# Reshaping a minibinder against a phasin domain-containing protein

The surface covered by this minibinder was largely helical and hydrophobic, with methionines, leucines and aromatic rings accompanied by a few polar side chains and an arginine. It belonged to a phasin domain-containing protein from unclassified Deltaproteobacteria, and the 87-residue binder initially met it with its third and fourth helices.

Target sequence: MYNNEMTKKMIKAHKASFENGFNAVVMLQEHTVKAVDNVMKQLPWIPAESRSIINDWHGIYKKYTGDFKEAASENYSRLEKMLTSGIDVLKATKQ

Starting binder: SPEKKKRKKLVKKIIKKLKKKLKKFTDEEGKKGAKKLRKALDEIKKKVDDGEDIDALELLIRLAKAFVKNNLPIAHLGVILDVIENA

Computed backbone of the complex, before any changes:
């Protein structure tokens, strides 16, 4: 079917929607962590170790979400390449 | 035609491999997406069996549309690409 261009446009729109939604969730999570940290700063009886644990967990979360976003971006790129250049082009580059 | 038979054989092989890979999803979200994708695959297989000439690129296009329409998880797109790329 020669509506391949419509399919590519649909995929680009879906990719943008995914990225926007994913970035919004990450920003909300970062805002939440920052708000918790700010509250904890104002409570002098809370040990520094508690804030350190939250920051370490946030670092792990950022790595996992970043790796997920990278994997998703790779899959969209593979799909876009197959739709543009055909399936045979990808097989040729693997060899 | 011999070329149409060859395209039909390849597409049916890809559908079979996809169905097999989809069984490996064990989490709730993965299983729901696998069910929706299997439904799309069954519909395509029926059209092929009814004589519609669908090649590997058209199969990819229809599966990409199903992925978008059903908002399937990104892991399912990966399975589609892996099977078609290595078929």
């Amino acid at each position: 079917m020669y509506n391949n261009e419509m399919t590519k446009k649909m995929i680009k729109a879906h990719k943008a929607s995914f990225e926007n939604g994913f970035n919004a969730v990450v920003m909300l999570q970062e805002h939440t962590v920052k708000a918790v940290d700010n509250v904890m700063k104002q409570l002098p009886w809370i040990p520094a170790e508690s804030r350190s644990i939250i920051n370490d967990w946030h670092g792990i979360y950022k790595k996992y979400t970043g790796d997920f976003k990278e994997a998703a971006s790779e899959n969209y790129s593979r799909l876009e390449k197959m739709l543009t250049s055909g399936i045979d082009v990808l097989k040729a580059t693997k060899q | 035609s011999p070329e149409k038979k060859k395209r039909k054989k390849l597409v049916k092989k890809i559908i079979k491999k996809l169905k097999k890979k989809l069984k490996k999803f064990t989490d709730e979200e993965g299983k729901k997406g696998a069910k929706k994708l299997r439904k799309a695959l069954d519909e395509i297989k029926k059209k092929v069996d009814d004589g519609e000439d669908i090649d590997a690129l058209e199969l990819l296009i229809r599966l990409a549309k199903a992925f978008v329409k059903n908002n399937l998880p990104i892991a399912h797109l990966g399975v589609i690409l892996d099977v078609i790329e290595n078929a």

All structures and effects on binding were computed with a model, not measured. Each step applied a set of swaps to the current lead, beginning with the starting binder. The swaps were carried forward only if the variant outperformed that lead.

## Step 1: L77→I and L81→F

Two leucines in binder helix 4 became isoleucine and phenylalanine. Both had rested against target N75 and L79, and L81 also reached target R78 and M82.

The variant underperformed the starting binder in silico by a wide margin, and it could not be placed reliably on the target. Both replacements were hydrophobic, which suggested that shape mattered here as well as greasiness.

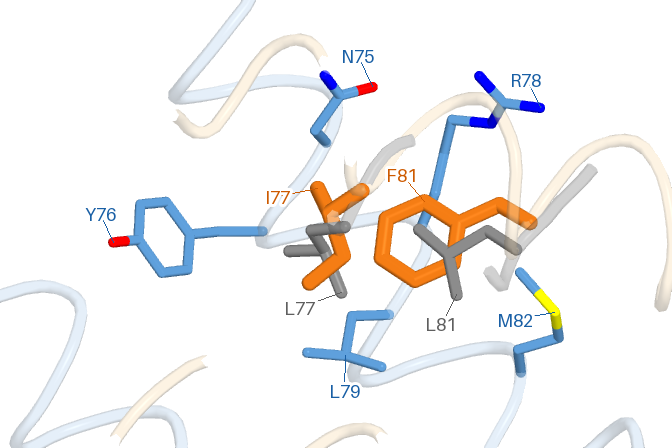
Binder swaps L77→I and L81→F near target N75, R78, L79 and M82, with old side chains gray, new ones orange and target residues blue. Throughout, dashed lines are the polar contacts of just the one model drawn; the discussion ignores those that don't recur across predictions.

## Step 2: L81→Y and E85→F

Aromatic rings replaced binder L81, which lay against target N75, R78, L79 and M82, and binder E85, which formed a salt bridge with target R78 and touched M82.

In silico, this pair underperformed severely, leaving no trustworthy model of the complex. Phenylalanine could not supply a salt bridge, and tyrosine may have been too bulky for the leucine's place.

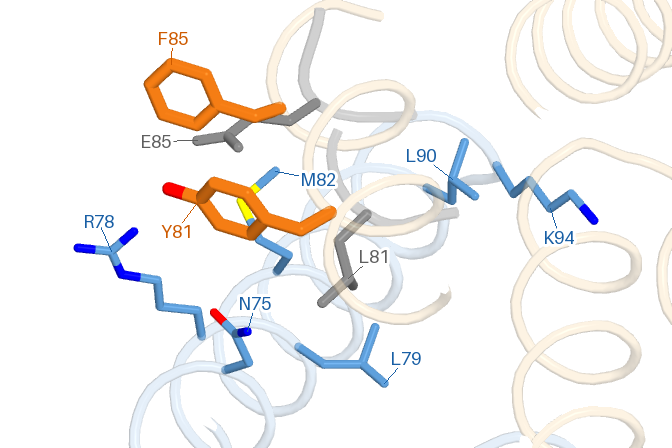
L81→Y and E85→F beside target N75, R78, L79 and M82.

## Step 3: I74→T, L77→M and A87→L

Before these swaps, binder I74 contacted target F68, A72, N75 and Y76, while binder L77 met target N75 and L79. The binder's terminal A87 had no lasting partner.

The combination underperformed in silico. T74 kept target A72 and Y76 and made a backbone hydrogen bond to N75, but lost F68. M77 added target Y76, binder I84 gained target M82, and L87 stayed free. The smaller, more polar threonine may have given up more hydrophobic burial than the additions repaid.

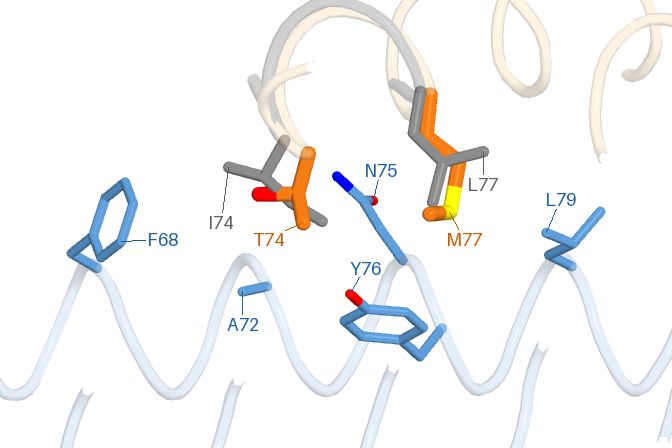
I74→T and L77→M with target F68, A72, N75, Y76 and L79.

## Step 4: E28→D, L77→M and E85→D

Two binder glutamates were shortened: E28, which had no stable target contact, and E85, the partner of target R78 and M82. Methionine again replaced L77, next to target N75 and L79.

This variant also underperformed in silico. D85 bridged target R78 and K94 but left M82, and M77 kept only target L79. Elsewhere, contacts appeared with target I11 and H14, while others to M10, F68 and L79 vanished. An extra salt bridge apparently did not offset the altered packing.

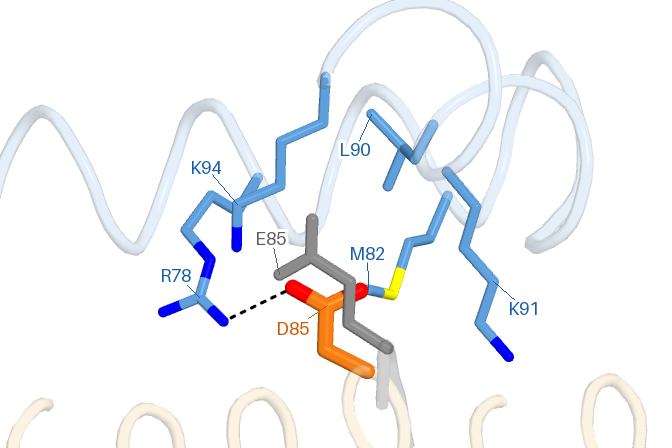
E85→D among target R78, M82 and K94.

## Step 5: L60→V and K65→W

In binder helix 3, valine replaced L60, which lay on target L79, M82 and L83. Tryptophan replaced K65, which touched only target M10.

The pair outperformed the starting binder in silico and became the current lead. V60 retained just target M82, but W65 spread across target Y2, M6, T7 and M10 and hydrogen-bonded to T7. Binder R62 gained target M1, and binder K69 both leaned on and hydrogen-bonded to target Y2. The broad indole ring plausibly helped engage the target's N-terminus, although neither swap was tested alone.

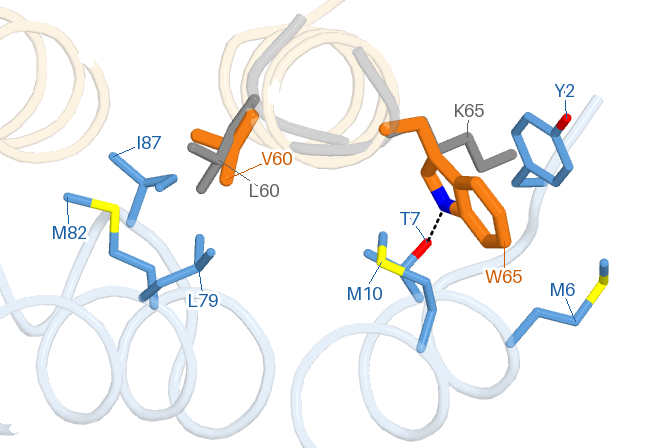
L60→V and K65→W with target Y2, M6, T7, M10 and M82.

## Step 6: A56→G, F67→L and E85→R

In the new lead, binder A56 touched target I87, F67 lay against target H14, and E85 engaged target R78 and M82. The first two shrank and the third reversed its charge.

The result underperformed heavily in silico, with no dependable binding orientation. Arginine may have been repelled by target R78, though a helix-loosening glycine or the missing ring could also have contributed.

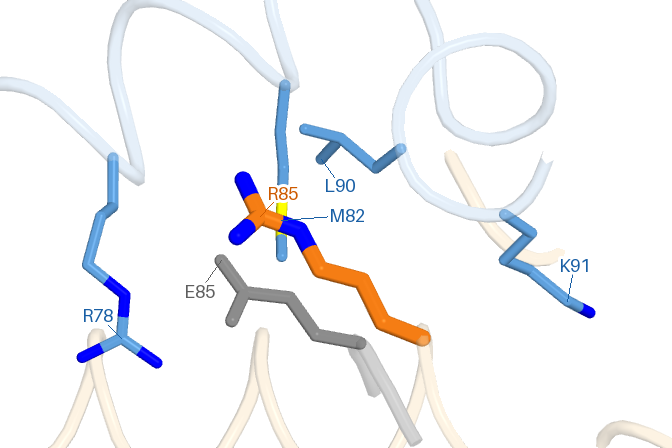
E85→R near target R78 and M82, with the variant superimposed on the lead's pose.

## Step 7: L10→E and A87→R

Charged residues replaced binder L10 and A87, each of which only grazed target K91.

The variant roughly matched the current lead in silico and was not kept. E10 had no persistent contact. R87 met target I87 and formed a salt bridge with target D88, and binder E85 gained target L90. However, R87 also sat near the positive target K91, so attraction and repulsion may have cancelled.

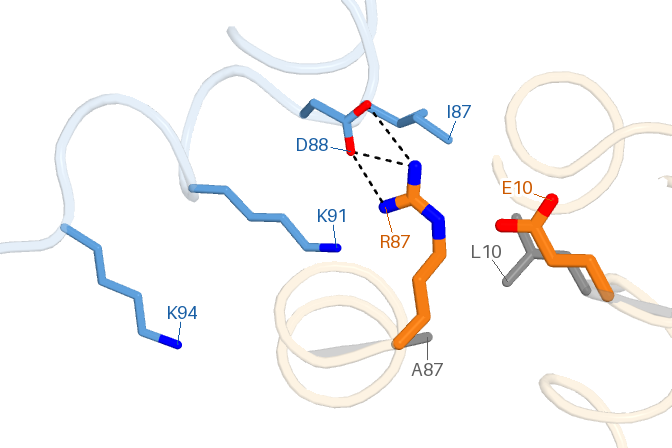
L10→E and A87→R near target I87, D88 and K91.

## Step 8: L57→A, V68→L and D82→H

Binder L57 had brushed target N4, M82, L83 and I87. V68 had sat on target M10 and H14, and D82 had formed a salt bridge with target R78.

Together, the swaps underperformed markedly in silico. A57 settled against target I87 and L68 added target I11, but H82 scarcely reached target R78. Losing the salt bridge was a likely cost, possibly alongside crowding by the larger leucine.

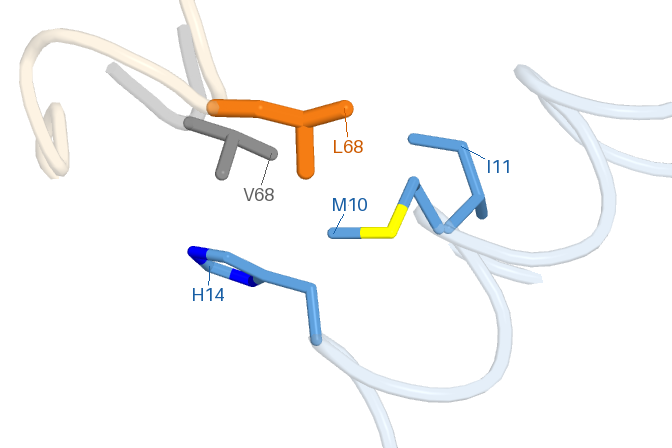
V68→L against target M10, I11 and H14.

## Step 9: L57→S, E58→D and W65→E

Serine and aspartate replaced two lightly engaged binder residues, L57 near target I87 and E58 near target M1 and Y2. Glutamate replaced W65, which covered target Y2, M6, T7 and M10.

This set fell far short, underperforming the current lead in silico. E65 held only target M10, and binder R62 and K69 lost the target's N-terminus. S57 skimmed target I87, and D58 had no regular partner. Removal of the indole seemed the likeliest cause.

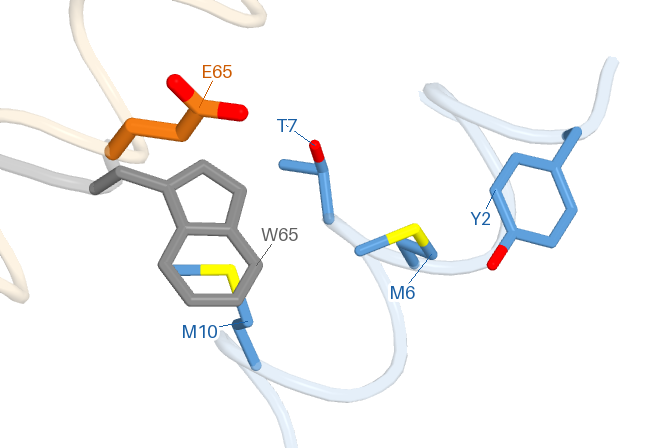
W65→E facing target Y2, M6, T7 and M10.

## Step 10: A64→M, L81→K and E85→T

Methionine replaced the small binder A64, which sat against target I11 and L79. Lysine and threonine replaced L81 and E85, whose shared partners were target R78 and M82.

The variant underperformed in silico and was modelled in a different position. M64 met target V36, M40 and I54; K81 touched target V39 and hydrogen-bonded to Q42; T85 grazed target L43. Added bulk and a charge in the hydrophobic face may have made the original site unsuitable.

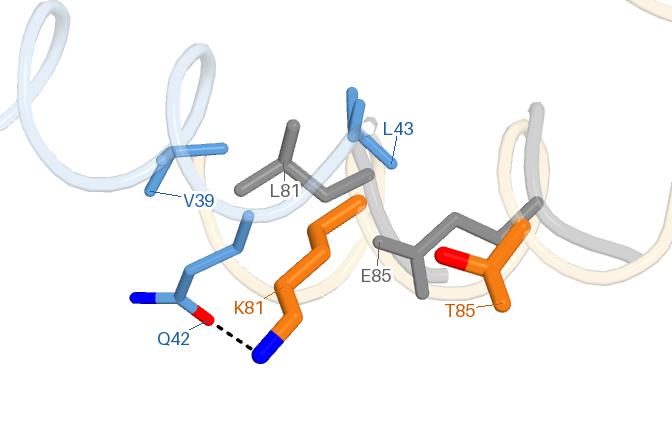
L81→K and E85→T near target V39, Q42 and L43, with the old binder superimposed on the new pose.

## Step 11: I61→L, L81→H and N86→Q

Binder I61 had contacted target Y2, N4 and T7, while L81 occupied its patch around target L79. N86 had only a glancing contact with target K94.

These swaps underperformed greatly in silico, and no convincing complex emerged. A polar histidine ring probably suited the leucine's site poorly, though the changed branching at binder position 61 could have mattered too.

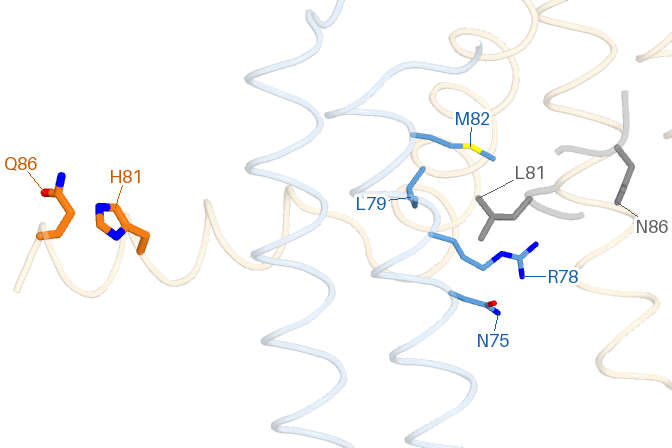
L81→H and N86→Q overlaid on the lead's pose, with target N75, R78, L79 and M82.

## Step 12: F67→W, K69→E and A87→I

Tryptophan replaced binder F67, which rested on target H14. Glutamate replaced K69, the packing and hydrogen-bonding partner of target Y2, and isoleucine replaced A87, just within reach of target K91.

In silico, the trio outperformed the current lead and took its place. W67 spanned target H14 and Y76, while E69 kept the hydrogen bond to target Y2 without the packing. Binder I87 brushed target V89, against which binder L10 now settled. The larger ring may have joined two parts of the site more effectively, but the credit could not be divided.

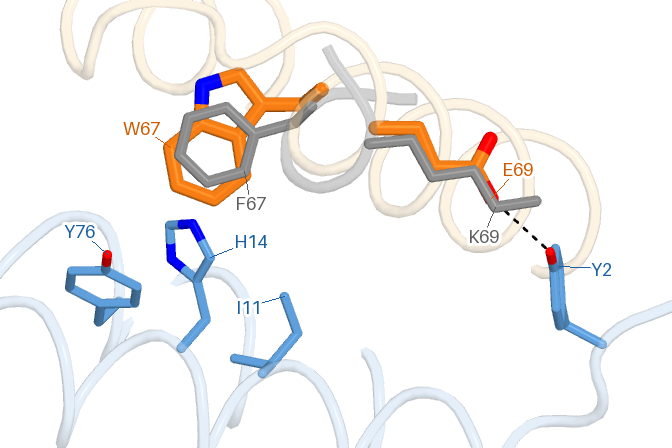
F67→W and K69→E with target Y2, H14 and Y76.

## Step 13: W65→E, W67→Y and E69→K

Both binder tryptophans were exchanged: W65, over target Y2, M6, T7 and M10, and W67, on target H14 and Y76. E69, hydrogen-bonded to target Y2, reverted to lysine.

The variant underperformed sharply in silico. E65 kept target Y2, M10 and the hydrogen bond to T7, but no longer packed against M6 or T7. Y67 kept target H14 and hydrogen-bonded to Y76, while K69 disengaged. Hydrogen bonds seemed a poor substitute for broad ring packing.

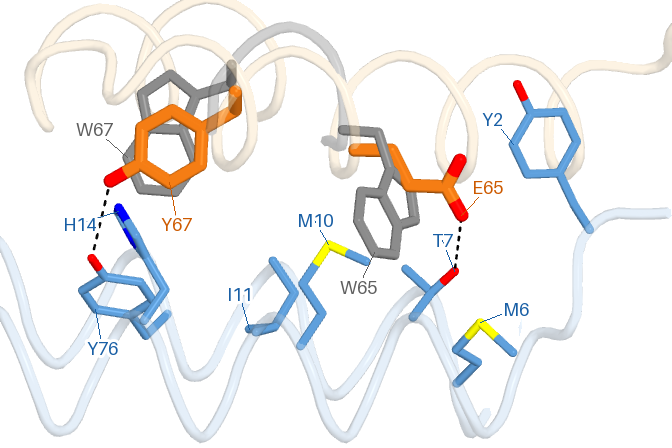
W65→E and W67→Y beside target Y2, T7, M10, H14 and Y76.

## Step 14: E58→I and L77→V

Isoleucine replaced binder E58, at the fringe of target M1 and Y2, and valine replaced L77, against target N75 and L79.

The pair underperformed by a large margin in silico, and its placement was uncertain. Valine may have fitted the leucine's space poorly, and both new residues were β-branched, a shape that helices tend to accommodate less well.

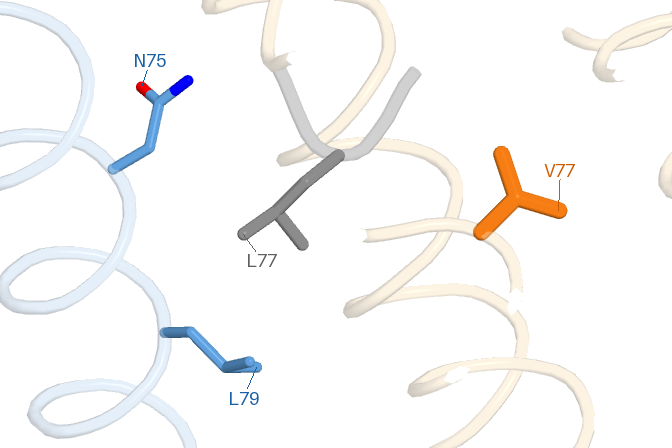
L77→V beside target N75 and L79, overlaid on the lead's pose.

## Step 15: W65→K and G78→Q

Binder W65, covering target Y2, M6, T7 and M10, returned to lysine. Glutamine replaced G78, which hardly reached target N75 and R78.

This design underperformed in silico. Q78 gained packing and a hydrogen bond with target N75, but K65 touched only target M10, and binder I61 and E69 lost target Y2. The pattern again suggested that tryptophan supported its neighbors' contacts as well as its own.

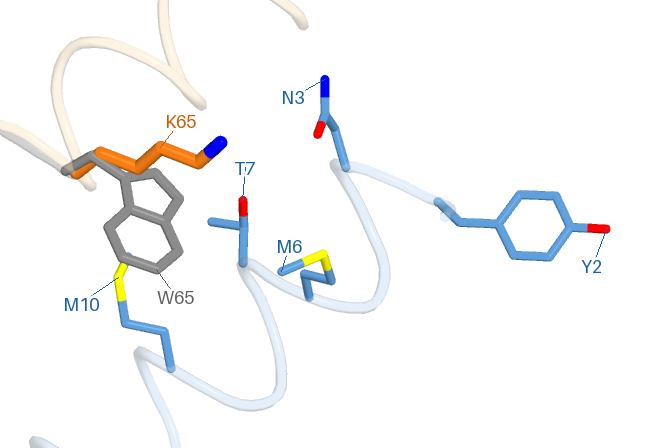
W65→K opposite target Y2, M6, T7 and M10.

## Step 16: L57→S and E58→Q

Neutral polar residues replaced binder L57, now resting on target I87, and E58, faintly touching target M1 and Y2.

Performance in silico was about level, so the current lead stayed. S57 grazed target G86, Q58 kept the same faint contacts, and binder L10 lost target V89. Both positions appeared tolerant, which pointed further toward W65→E as the problem in step 9.

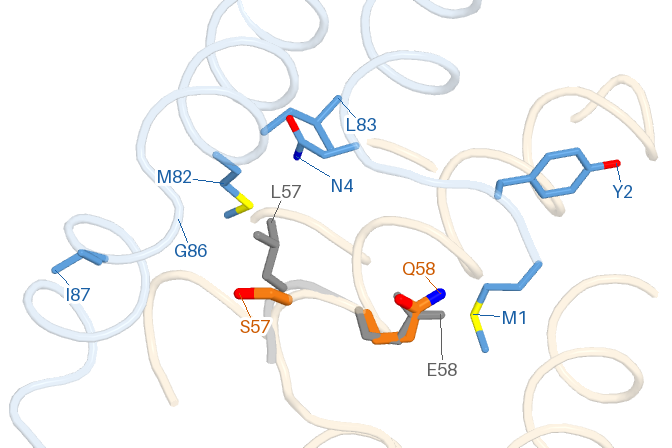
L57→S and E58→Q near target M1, Y2, G86 and I87.

## Step 17: I84→W and I87→K

Tryptophan replaced binder I84, which nestled against target M82 and I87. Lysine replaced the binder's own I87, which skimmed target V89.

The variant underperformed drastically in silico and yielded no reliable arrangement. Since the binder's last position had tolerated a positive charge in step 7, an oversized ring at position 84 was the more likely cause.

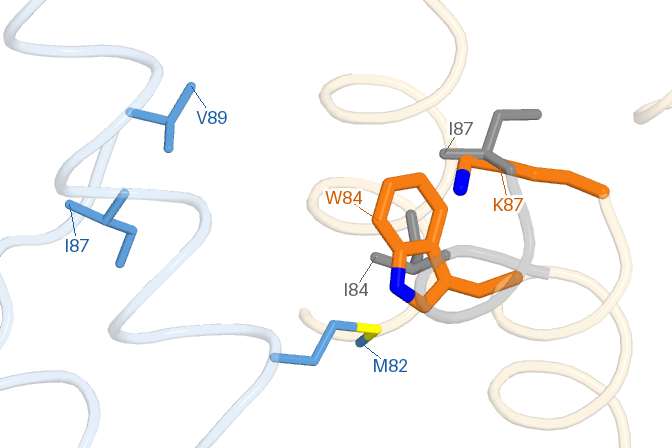
Binder I84→W and I87→K with target M82, I87 and V89.

## Step 18: L57→R and I87→E

Arginine replaced binder L57, which lay on target I87, and glutamate replaced binder I87, lightly touching target V89.

The two designs performed comparably in silico, and the swaps were dropped. R57 hydrogen-bonded to target N4 and the backbone of target L83, and E87 made a backbone hydrogen bond with target K91. Binder L10 lost target V89 and W65 lost target M6, perhaps balancing those gains.

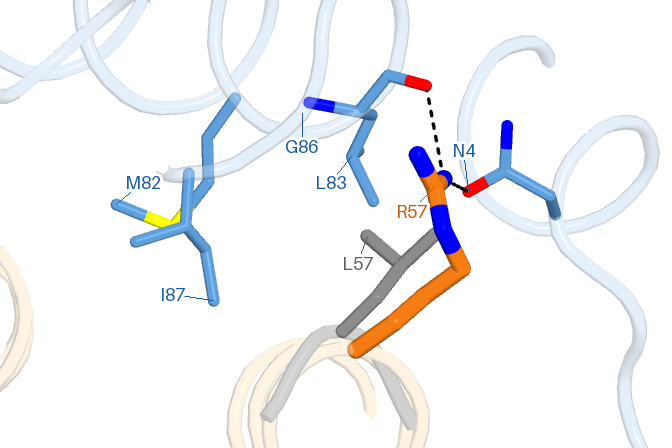
L57→R among target N4, L83 and I87.

## Step 19: E58→M, I61→N and A64→L

Along binder helix 3, E58 had grazed target M1 and Y2, and I61 had pressed against target Y2, N4 and T7. A64 had lightly touched target T7, M10, I11 and L79.

In silico, these swaps underperformed substantially, giving no credible binding geometry. Asparagine removed a hydrophobic surface, and leucine may have overfilled the alanine's space.

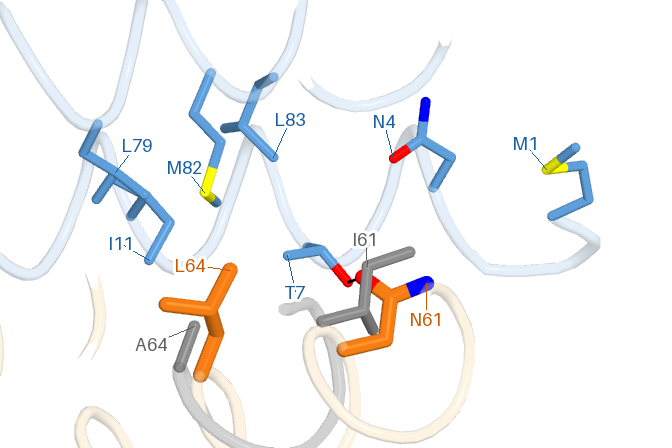
I61→N and A64→L near target N4, T7, I11 and L79.

## The resulting design

The best design overall came from step 12 and carried L60→V, K65→W, F67→W, K69→E and A87→I. It outperformed the starting binder in silico, and its interface was predicted with confidence.

Final binder: SPEKKKRKKLVKKIIKKLKKKLKKFTDEEGKKGAKKLRKALDEIKKKVDDGEDIDALELVIRLAWAWVENNLPIAHLGVILDVIENI

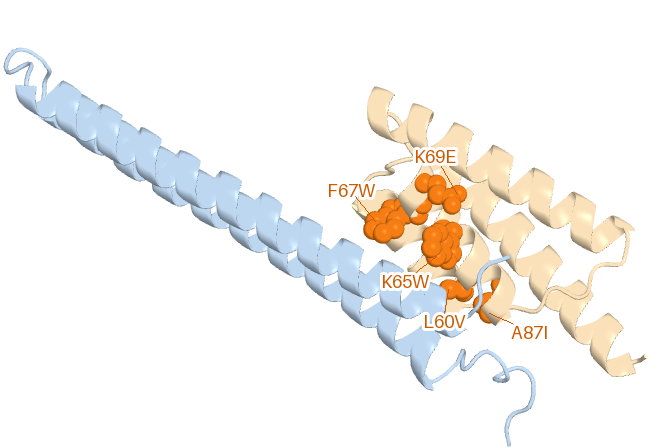
The final complex, with the target pale blue, the binder pale orange and side chains differing from the start as orange spheres.

## What this target wanted from a binder

On binder helix 3, the predictions favored broad aromatic side chains: W65 over target Y2, M6, T7 and M10, and W67 across target H14 and Y76. Hydrophobic I61 and V68, a small A64 and a hydrogen bond from position 69 to target Y2 completed that face.

On binder helix 4, they favored the original medium-sized aliphatic residues I74, L77, L81 and I84, running along the target from A72 to I87. Acidic D82 and E85 on the same helix paired with target R78. Binder positions 57 and 87 accepted varied chemistry.

The predictions argued against removing W65, placing rings or charge at binder position 81, reshaping L77, enlarging A64 or I84, or altering the acids facing target R78. Because swaps always came in groups, these preferences were inferences, best supported where several variants agreed: at binder positions 65, 77, 81 and 85.